# Mutating a nanobody against POP5

The target was ribonuclease P/MRP protein subunit POP5.

Target sequence: MVRFKHRYLLCELVSEDARCRLSLDDRVLGGLVRDTIARVHGAFGAAACSVGFAVRYLNAYTGVVLLRCRKDFYQLVWSALPFITYLENKGHRYPCFFNTLHVGGTIRTCQKFLIQYNRRQLLILLQNCTDEGEREAIKKSVSRSCLLDREPVEELSDSAGEEVAEAME

Starting nanobody, numbered sequentially rather than by an antibody scheme: QVQLVESGGGLVQPGGSLRLSCAASGFTISDSYMTWVRQAPGKGPEWIAVIDDDGETARTDSTKGRFTISRDNAKNTLYLQMTSLKPEDTALYYCAKFDYERFRWGYRGPGTQVTVSS

Computed backbone of the complex, before any changes:
């Protein structure tokens, strides 16, 4: 209902080598994104994106990233992300790329998308899996990789949903 | 008719301070994204600081926190407070207004020269 001045870019930082993300934190990632915006869009594009930009969430183990941008300029941030092709960690360069999963107006809507995305990814993994033990390991791994452990499974029950649904509109 | 006129530049010794002013007319400064930019001879423009329409600010890391953008809405004037000035800060400084219709920094002033020399 309320118009928001920010947009959130929900991203997955994909790399073959998990060491890519070991020393990554909000400040390092934020600096890299700002520098890339300046490289791709120039000084005036960097100036436009500068206010309201923040790394709101980073899970170095899963690669899930949430970037906050002002709504007027989020496309400049979004269009710069493909130019990030590696991360440096302790003098080593590790190939990577950003996969933007969703653009939302709130953290909550990005959370809802990530839950659905994880469910779809689980279904794909299970379709390709031929071993029952491996299937159970996949299910546990995907559940532990969720952005929010507080998945509201019990809040999704139909009997409790009327008050929750009204609050969520 | 959007107009921006910068003032407050001049010759200053290293370590000194200056406050630059940008008098705006033809629009309300508090409704706009405003920026300070500098350009040294033979170099490209470098943005210094931005203030948005809510009064939130950001500044470039290259000045190491020595420069602060602000505004006075009653005077419709933008400021840049500069401290601990260094010779590499020598440049033409100008303010600019974001043009939402053309999606670019479309209005700027003629600038004010800052020269830092011993």
């Amino acid at each position: 209902m309320v118009r928001f001045k920010h947009r959130y870019l929900l991203c997955e930082l994909v790399s073959e080598d998990a060491r890519c993300r070991l020393s990554l934190d909000d400040r390092v990632l934020g600096g890299l994104v700002r520098d890339t915006i300046a490289r791709v869009h120039g000084a005036f594009g960097a100036a436009a994106c500068s206010v309201g930009f923040a790394v709101r969430y980073l899970n170095a183990y899963t690669g899930v990233v949430l970037l906050r941008c002002r709504k007027d300029f989020y496309q400049l941030v979004w269009s710069a992300l493909p130019f990030i092709t590696y991360l440096e960690n302790k003098g080593h360069r590790y190939p990577c790329f950003f996969n933007t999963l969703h653009v939302g107006g709130t953290i909550r809507t990005c959370q809802k998308f990530l839950i659905q995305y994880n469910r779809r990814q689980l279904l794909i993994l299970l379709q390709n899996c031929t071993d029952e033990g491996e299937r159970e390991a996949i299910k546990k791994s995907v559940s532990r990789s969720c952005l929010l452990d507080r998945e509201p499974v019990e809040e999704l029950s139909d009997s409790a949903g009327e008050e929750v649904a009204e609050a969520m509109e | 008719q959007v107009q921006l006129v910068e003032s407050g530049g001049g010759l200053v010794q290293p370590g000194g301070s200056l406050r630059l002013s940008c008098a705006a007319s033809g629009f309300t400064i508090s409704d706009s994204y405003m920026t300070w930019v500098r350009q040294a001879p033979g170099k490209g423009p470098e943005w210094i600081a931005v203030i948005d329409d809510d009064g939130e600010t950001a500044r470039t890391d290259s000045t190491k926190g020595r420069f602060t953008i602000s505004r006075d809405n009653a005077k419709n004037t933008l400021y840049l407070q500069m401290t601990s000035l260094k010779p590499e800060d020598t440049a033409l400084y100008y303010c600019a207004k974001f043009d939402y219709e053309r999606f670019r920094w479309g209005y700027r002033g003629p600038g004010t020269q800052v020269t830092v020399s011993s």

All structures and outcomes described here were predicted by computation, and none was measured experimentally.

## Y33P/F103Y

In our computational screen, Y33P/F103Y was predicted to weaken binding greatly. In the starting nanobody, Y33 in CDR1 had rested against target F73, and F103 in CDR3 against target F73 and L76. The variant could not be placed reliably on the target. Proline removes an aromatic ring and restricts the backbone, making it a plausible cause, but the mutations were not separated. The starting design remained the template, meaning the best design so far and the basis for the next variant.

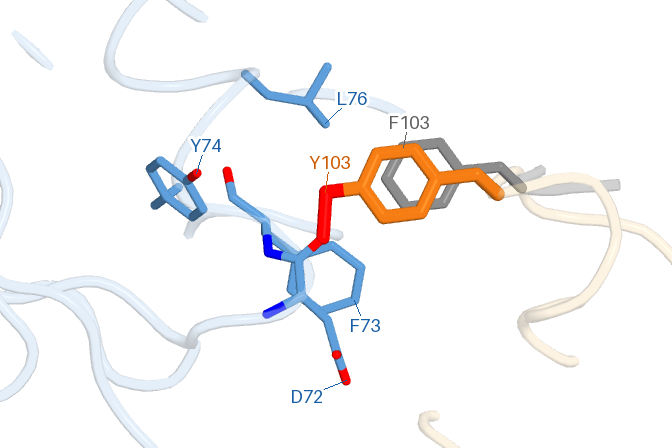
F103Y near target D72, F73, Y74 and L76, with the old side chain in gray, the new one in orange and target residues in blue. Only one of the repeated predictions is pictured each time, with dashes for its possible hydrogen bonds; the text goes by what most predictions agree on, which may be fewer bonds.

## A58Q

When A58Q was applied, the modelled hold on the target weakened sharply. The methyl group of A58, in CDR2, had sat against target S50 and V51. With glutamine, no dependable binding arrangement emerged, perhaps because a long polar side chain did not fit so close to the target. The template was unchanged.

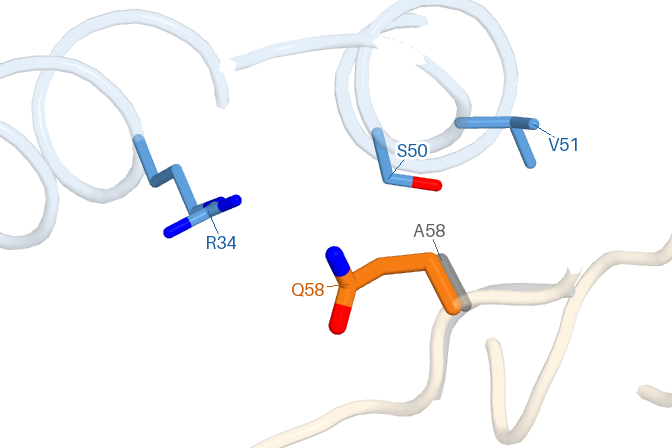
A58Q with target R34, S50 and V51.

## A58W/F98L

The A58W/F98L variant was expected to bind far less tightly than the template. Binder A58 had touched target S50 and V51, while F98 in CDR3 had met target F73. The new complex was too uncertain to show what replaced those contacts. Crowding by tryptophan would agree with the glutamine result, although the effect of F98L could not be distinguished. The variant was dropped.

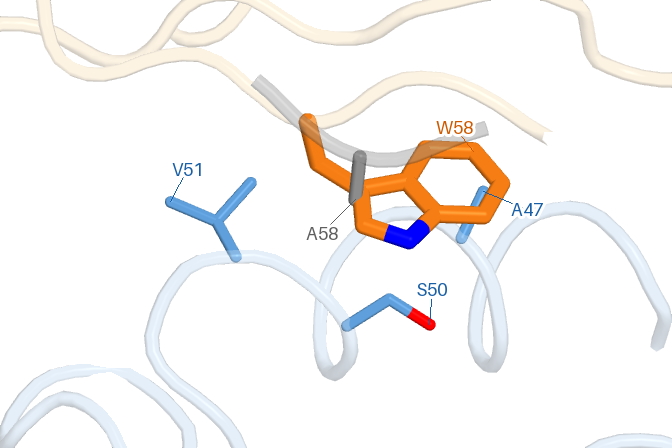
A58W with target A47, S50 and V51.

## F98L/F103Y

The binder was altered by F98L/F103Y, and its predicted grip tightened. Where F98 had met only target F73, L98 lay against F44, A48 and F73, suggesting that a branched aliphatic side chain fitted this hydrophobic patch well. Binder Y103 kept the contact with target L76, gave up F73 and formed a hydrogen bond to Q75, whose amide is a suitable partner for a hydroxyl.

Elsewhere, binder Y33 gained packing and a hydrogen bond with target D72. Target F44 lost its contacts with framework V37 and P45, along with its backbone hydrogen bond to binder W105. Neither mutation could be credited alone, and both entered the template.

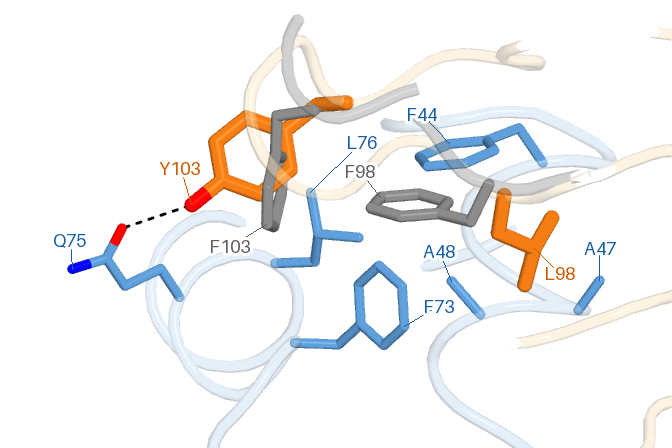
F98L and F103Y among target F44, A47, A48, F73, Q75 and L76, with the old binder laid onto the new pose.

## W105I

In the screen, W105I was predicted to weaken binding. The template's W105, in CDR3, had spread across A43, F44 and A47 on a helical part of the target, whereas isoleucine reached only F44. Binder L98 picked up target A47 and Y103 picked up target F44, but Y33 let go of target D72, and E56 lost its salt bridge to target K5. A broad ring probably covered this surface better than a compact branched chain. The template kept W105.

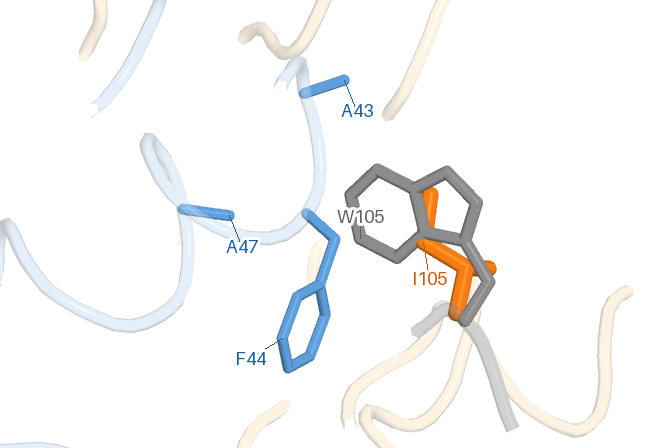
W105I with target A43, F44 and A47.

## R104K/W105F

When R104K/W105F was applied, computed binding strengthened. Binder F105 held on to target A43 and F44 but no longer reached A47, which L98 now touched. Binder Y33 also gained contact with target R70. Position 104 in CDR3 only grazed target F44, whether it carried arginine or lysine.

Set beside W105I, this suggested that position 105 could be smaller if it stayed aromatic, although a contribution from R104K could not be excluded. Both mutations were carried forward.

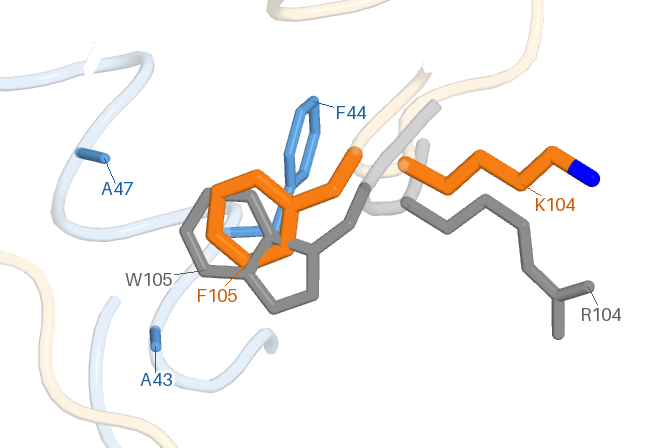
R104K and W105F with target A43, F44 and A47.

## D52N

Taken alone, D52N was expected to make the nanobody bind far less tightly than the template. In CDR2, D52 had leaned on target V51 and formed a salt bridge with target R70. The variant yielded no trustworthy complex. Because asparagine nearly preserves the size and shape of aspartate while removing its charge, the result pointed to the charge pairing with R70 as an important anchor. D52 was retained.

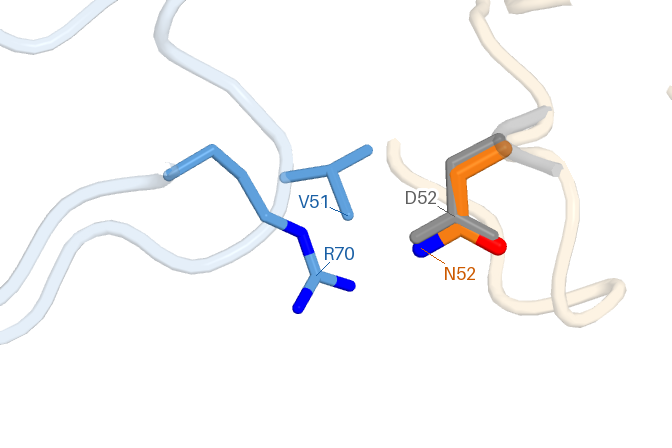
D52N with target V51 and R70, the variant laid onto the earlier design's pose.

## Y100E

The binder was altered by Y100E, which tightened its modelled grip. Like the tyrosine before it, this CDR3 glutamate lay against target D72 and F73, so those contacts did not require a ring. However, it also put a negative charge near target D72, which would ordinarily be unfavorable, and binder L98 lost contact with target A47. The contacts did not explain the improvement. Y100E joined the template.

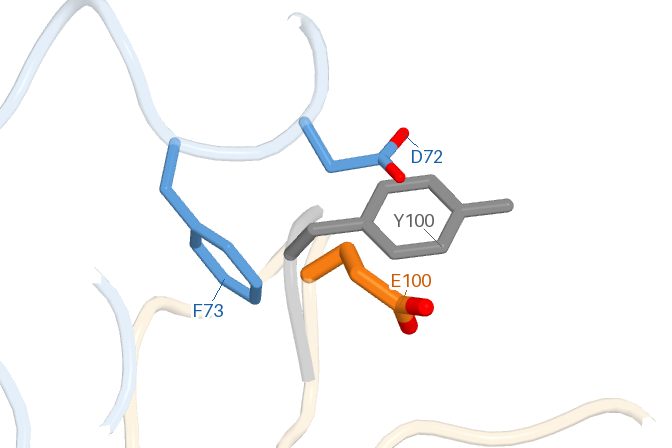
Y100E with target D72 and F73.

## Y33D/A58V

Our screen predicted that Y33D/A58V would weaken binding severely. Binder Y33 had hydrogen-bonded to target D72 and rested on D72 and F73, and aspartate traded all of this for a salt bridge with target R70. Binder V58 touched target S50 and V51, as alanine had.

The neighboring acidic residues rearranged their salt bridges, while binder L98 lost target F73 and E100 lost its packing on target D72. New charge pairs may have been a poor substitute for the tyrosine, though the extra bulk of valine could also have mattered. Neither mutation was kept.

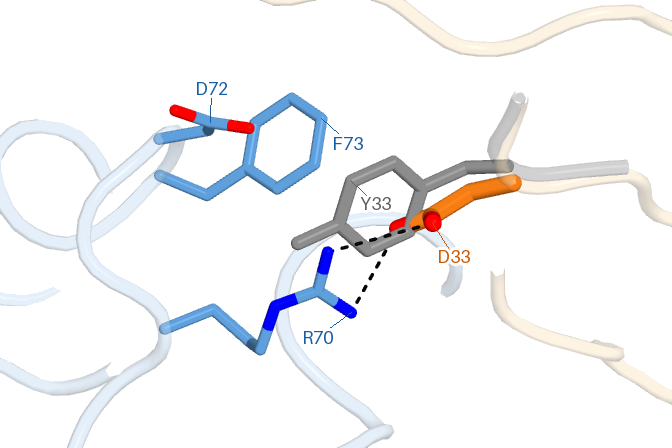
Y33D with target R70, D72 and F73.

## V50A/L98D

When V50A/L98D was applied, predicted binding fell steeply. In CDR2, V50 had fitted against target A47 and V51, which alanine only skimmed. Binder D98 kept target F73 but lost the leucine's contacts with F44 and A48. The nanobody shifted, and its Y33 left target D72 to hydrogen-bond with the backbone of A47 and A48.

Both mutations removed hydrophobic surface, and aspartate also brought a charge to a nonpolar patch, so either could have been costly. The template stood.

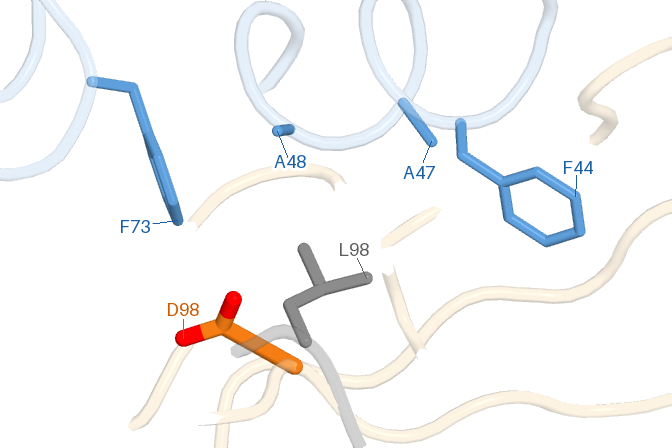
L98D with target F44, A47, A48 and F73.

## L98G

On its own, L98G was expected to leave the nanobody much more weakly bound. Leucine had linked target F44, A48 and F73, whereas glycine scarcely reached F44. Binder Y33 also lost its hydrogen bond and packing with target D72. Binder E100 no longer held its charge close to D72, but any relief was evidently insufficient. Removing the side chain probably left a gap and may have made CDR3 more flexible. L98 stayed in the template.

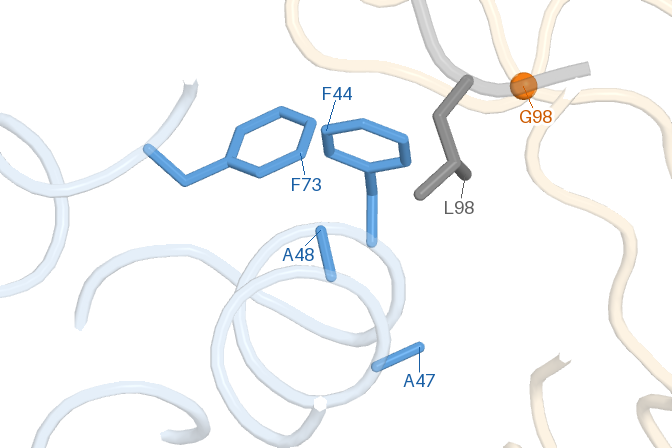
L98G with target F44, A47, A48 and F73.

## K104W/F105T

The binder was altered by K104W/F105T, and its computed grip loosened. Whereas K104 had hardly engaged the target, W104 reached target V40 and H41. Meanwhile, T105 only brushed target F44, where phenylalanine had covered A43 and F44.

Binder V37 and A96 gained contact with target F44, but L98 and Y103 lost target F73, and D53 came near the like charge of target D72. The result fitted a preference for a ring at position 105 without isolating it. The variant was set aside.

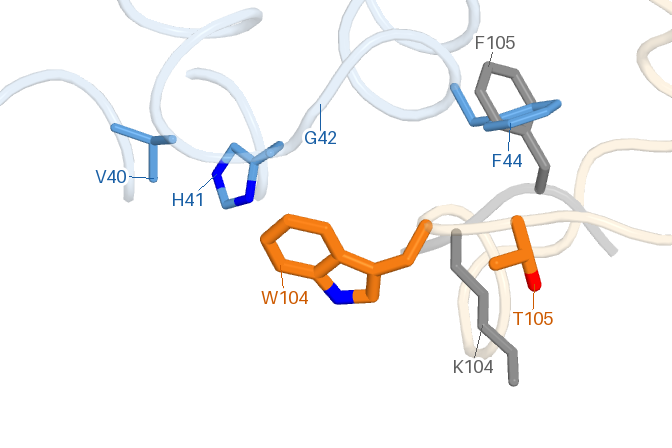
K104W and F105T with target V40, H41, G42 and F44, the old binder laid onto the new pose.

## Y103V/K104I

In the screen, Y103V/K104I was predicted to reduce binding. The template's Y103 had contacted target F44, F73 and L76 and hydrogen-bonded to Q75. Valine preserved the hydrophobic contacts but lacked a group for that bond, and binder I104 made only glancing contact with target H41 and F44.

Among other changes, binder L98 lost target F73 and F105 lost target A43. The missing hydrogen bond was a reasonable explanation, though K104I may have shared responsibility. The template did not change.

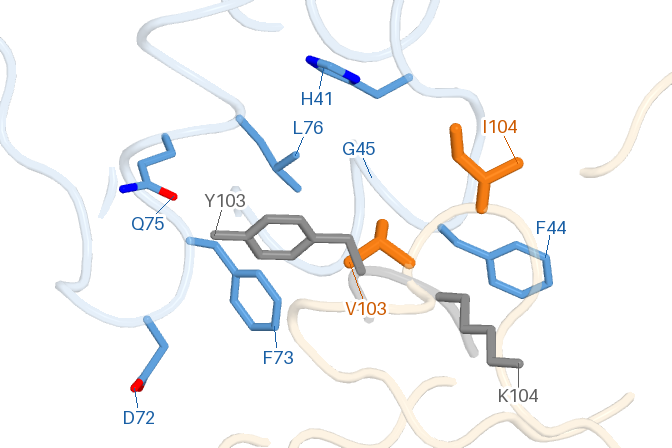
Y103V and K104I with target H41, F44, F73, Q75 and L76.

## V50T/D52W

When V50T/D52W was applied, the modelled interaction became far weaker. Binder V50 had touched target A47 and V51, and D52 had touched target V51 and paired with R70. The variant settled in a different position, with W52 against target R119 and L123, and T50 just reaching target L126. As with D52N, losing the charge may have undermined the original site, here compounded by added bulk and a more polar residue 50. Neither mutation was adopted.

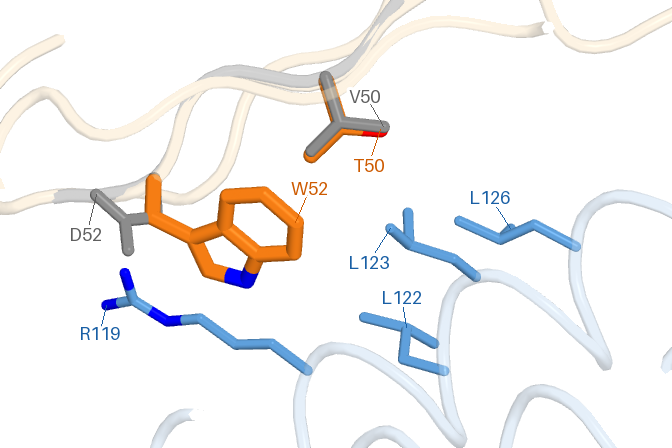
V50T and D52W with target R119, L122, L123 and L126, the old binder laid onto the new pose.

## E56M/D99E

The E56M/D99E variant was expected to bind less tightly than the template. In CDR2, E56 had formed salt bridges with target K5 and R70, while neutral methionine merely grazed target V51. Position 99 in CDR3 stayed at the margin of target F44 and F73.

Target R70 found new partners in binder Y33 and D53, perhaps cushioning the loss. However, D53 also approached the negative target D72, and binder Y103 lost target F73 and Q75. The lost charge at position 56 seemed the likelier cause, though it was not tested alone. The template was retained.

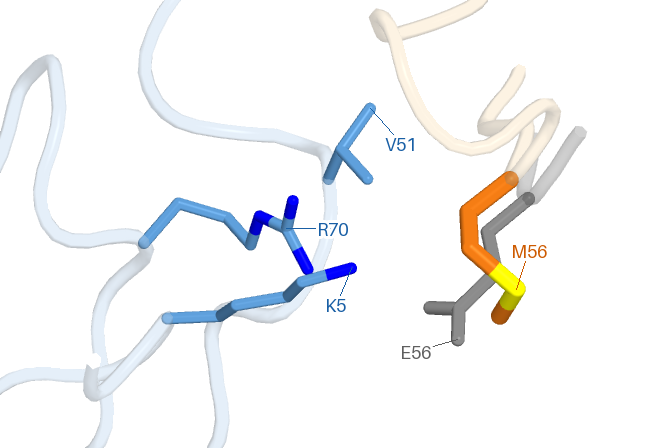
E56M with target K5, V51 and R70.

## Y33H/D54K

The binder was altered by Y33H/D54K, and its predicted grip loosened drastically. Binder Y33 had engaged target D72 and F73, and D54 in CDR2 had formed a salt bridge with target K5. No reliable placement was found for the variant. Lysine could have repelled target K5, and the shorter histidine might not have reproduced the tyrosine's contacts, but these effects could not be separated. Both mutations were discarded.

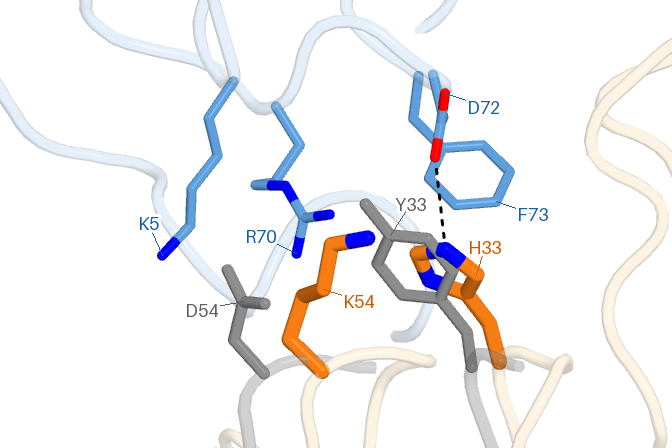
Y33H and D54K with target K5, R70, D72 and F73.

## The final design: F98L/Y100E/F103Y/R104K/W105F

The best design overall was the template established by Y100E. It was predicted to bind far better than the starting nanobody, and its interface was modelled with confidence.

Final sequence: QVQLVESGGGLVQPGGSLRLSCAASGFTISDSYMTWVRQAPGKGPEWIAVIDDDGETARTDSTKGRFTISRDNAKNTLYLQMTSLKPEDTALYYCAKLDEERYKFGYRGPGTQVTVSS

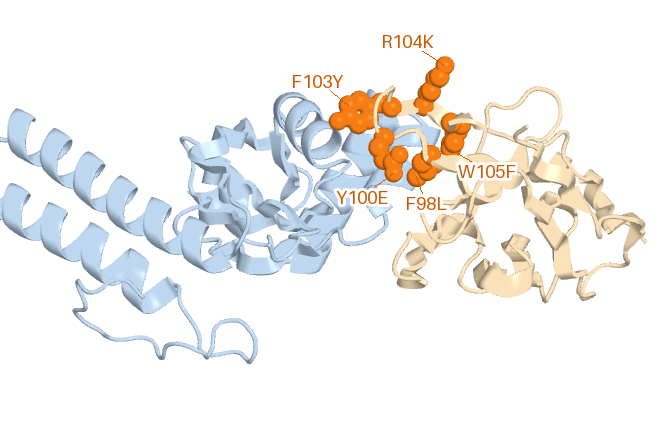
The whole final complex, with the target in pale blue, the binder in pale orange and the side chains that differ from the start as orange spheres.

## What the predictions favored in a POP5 binder

The predictions favored well-fitted hydrophobic side chains over the target patch around F44, A48 and F73. In the binder, this meant leucine at 98, an aromatic ring at 105, and tyrosines at 33 and 103 that combined packing with hydrogen bonds to target D72 and Q75, respectively. Binder W47, V50 and a small A58 covered the neighboring target surface of A46, A47, S50 and V51.

They also favored an acidic CDR2 facing target K5 and R70. The evidence was clearest for binder D52, while support for D54 and E56 came from paired mutations. Glutamate was preferred to tyrosine at binder position 100, for reasons the contacts did not reveal.

The clearest binder changes to avoid were neutralizing D52, stripping away the L98 side chain, putting a long side chain at 58 and replacing the ring at 105. Variants that replaced Y33 or V50, placed a charge at 98 or put valine at 103 also fared worse in the predictions, though always alongside another mutation.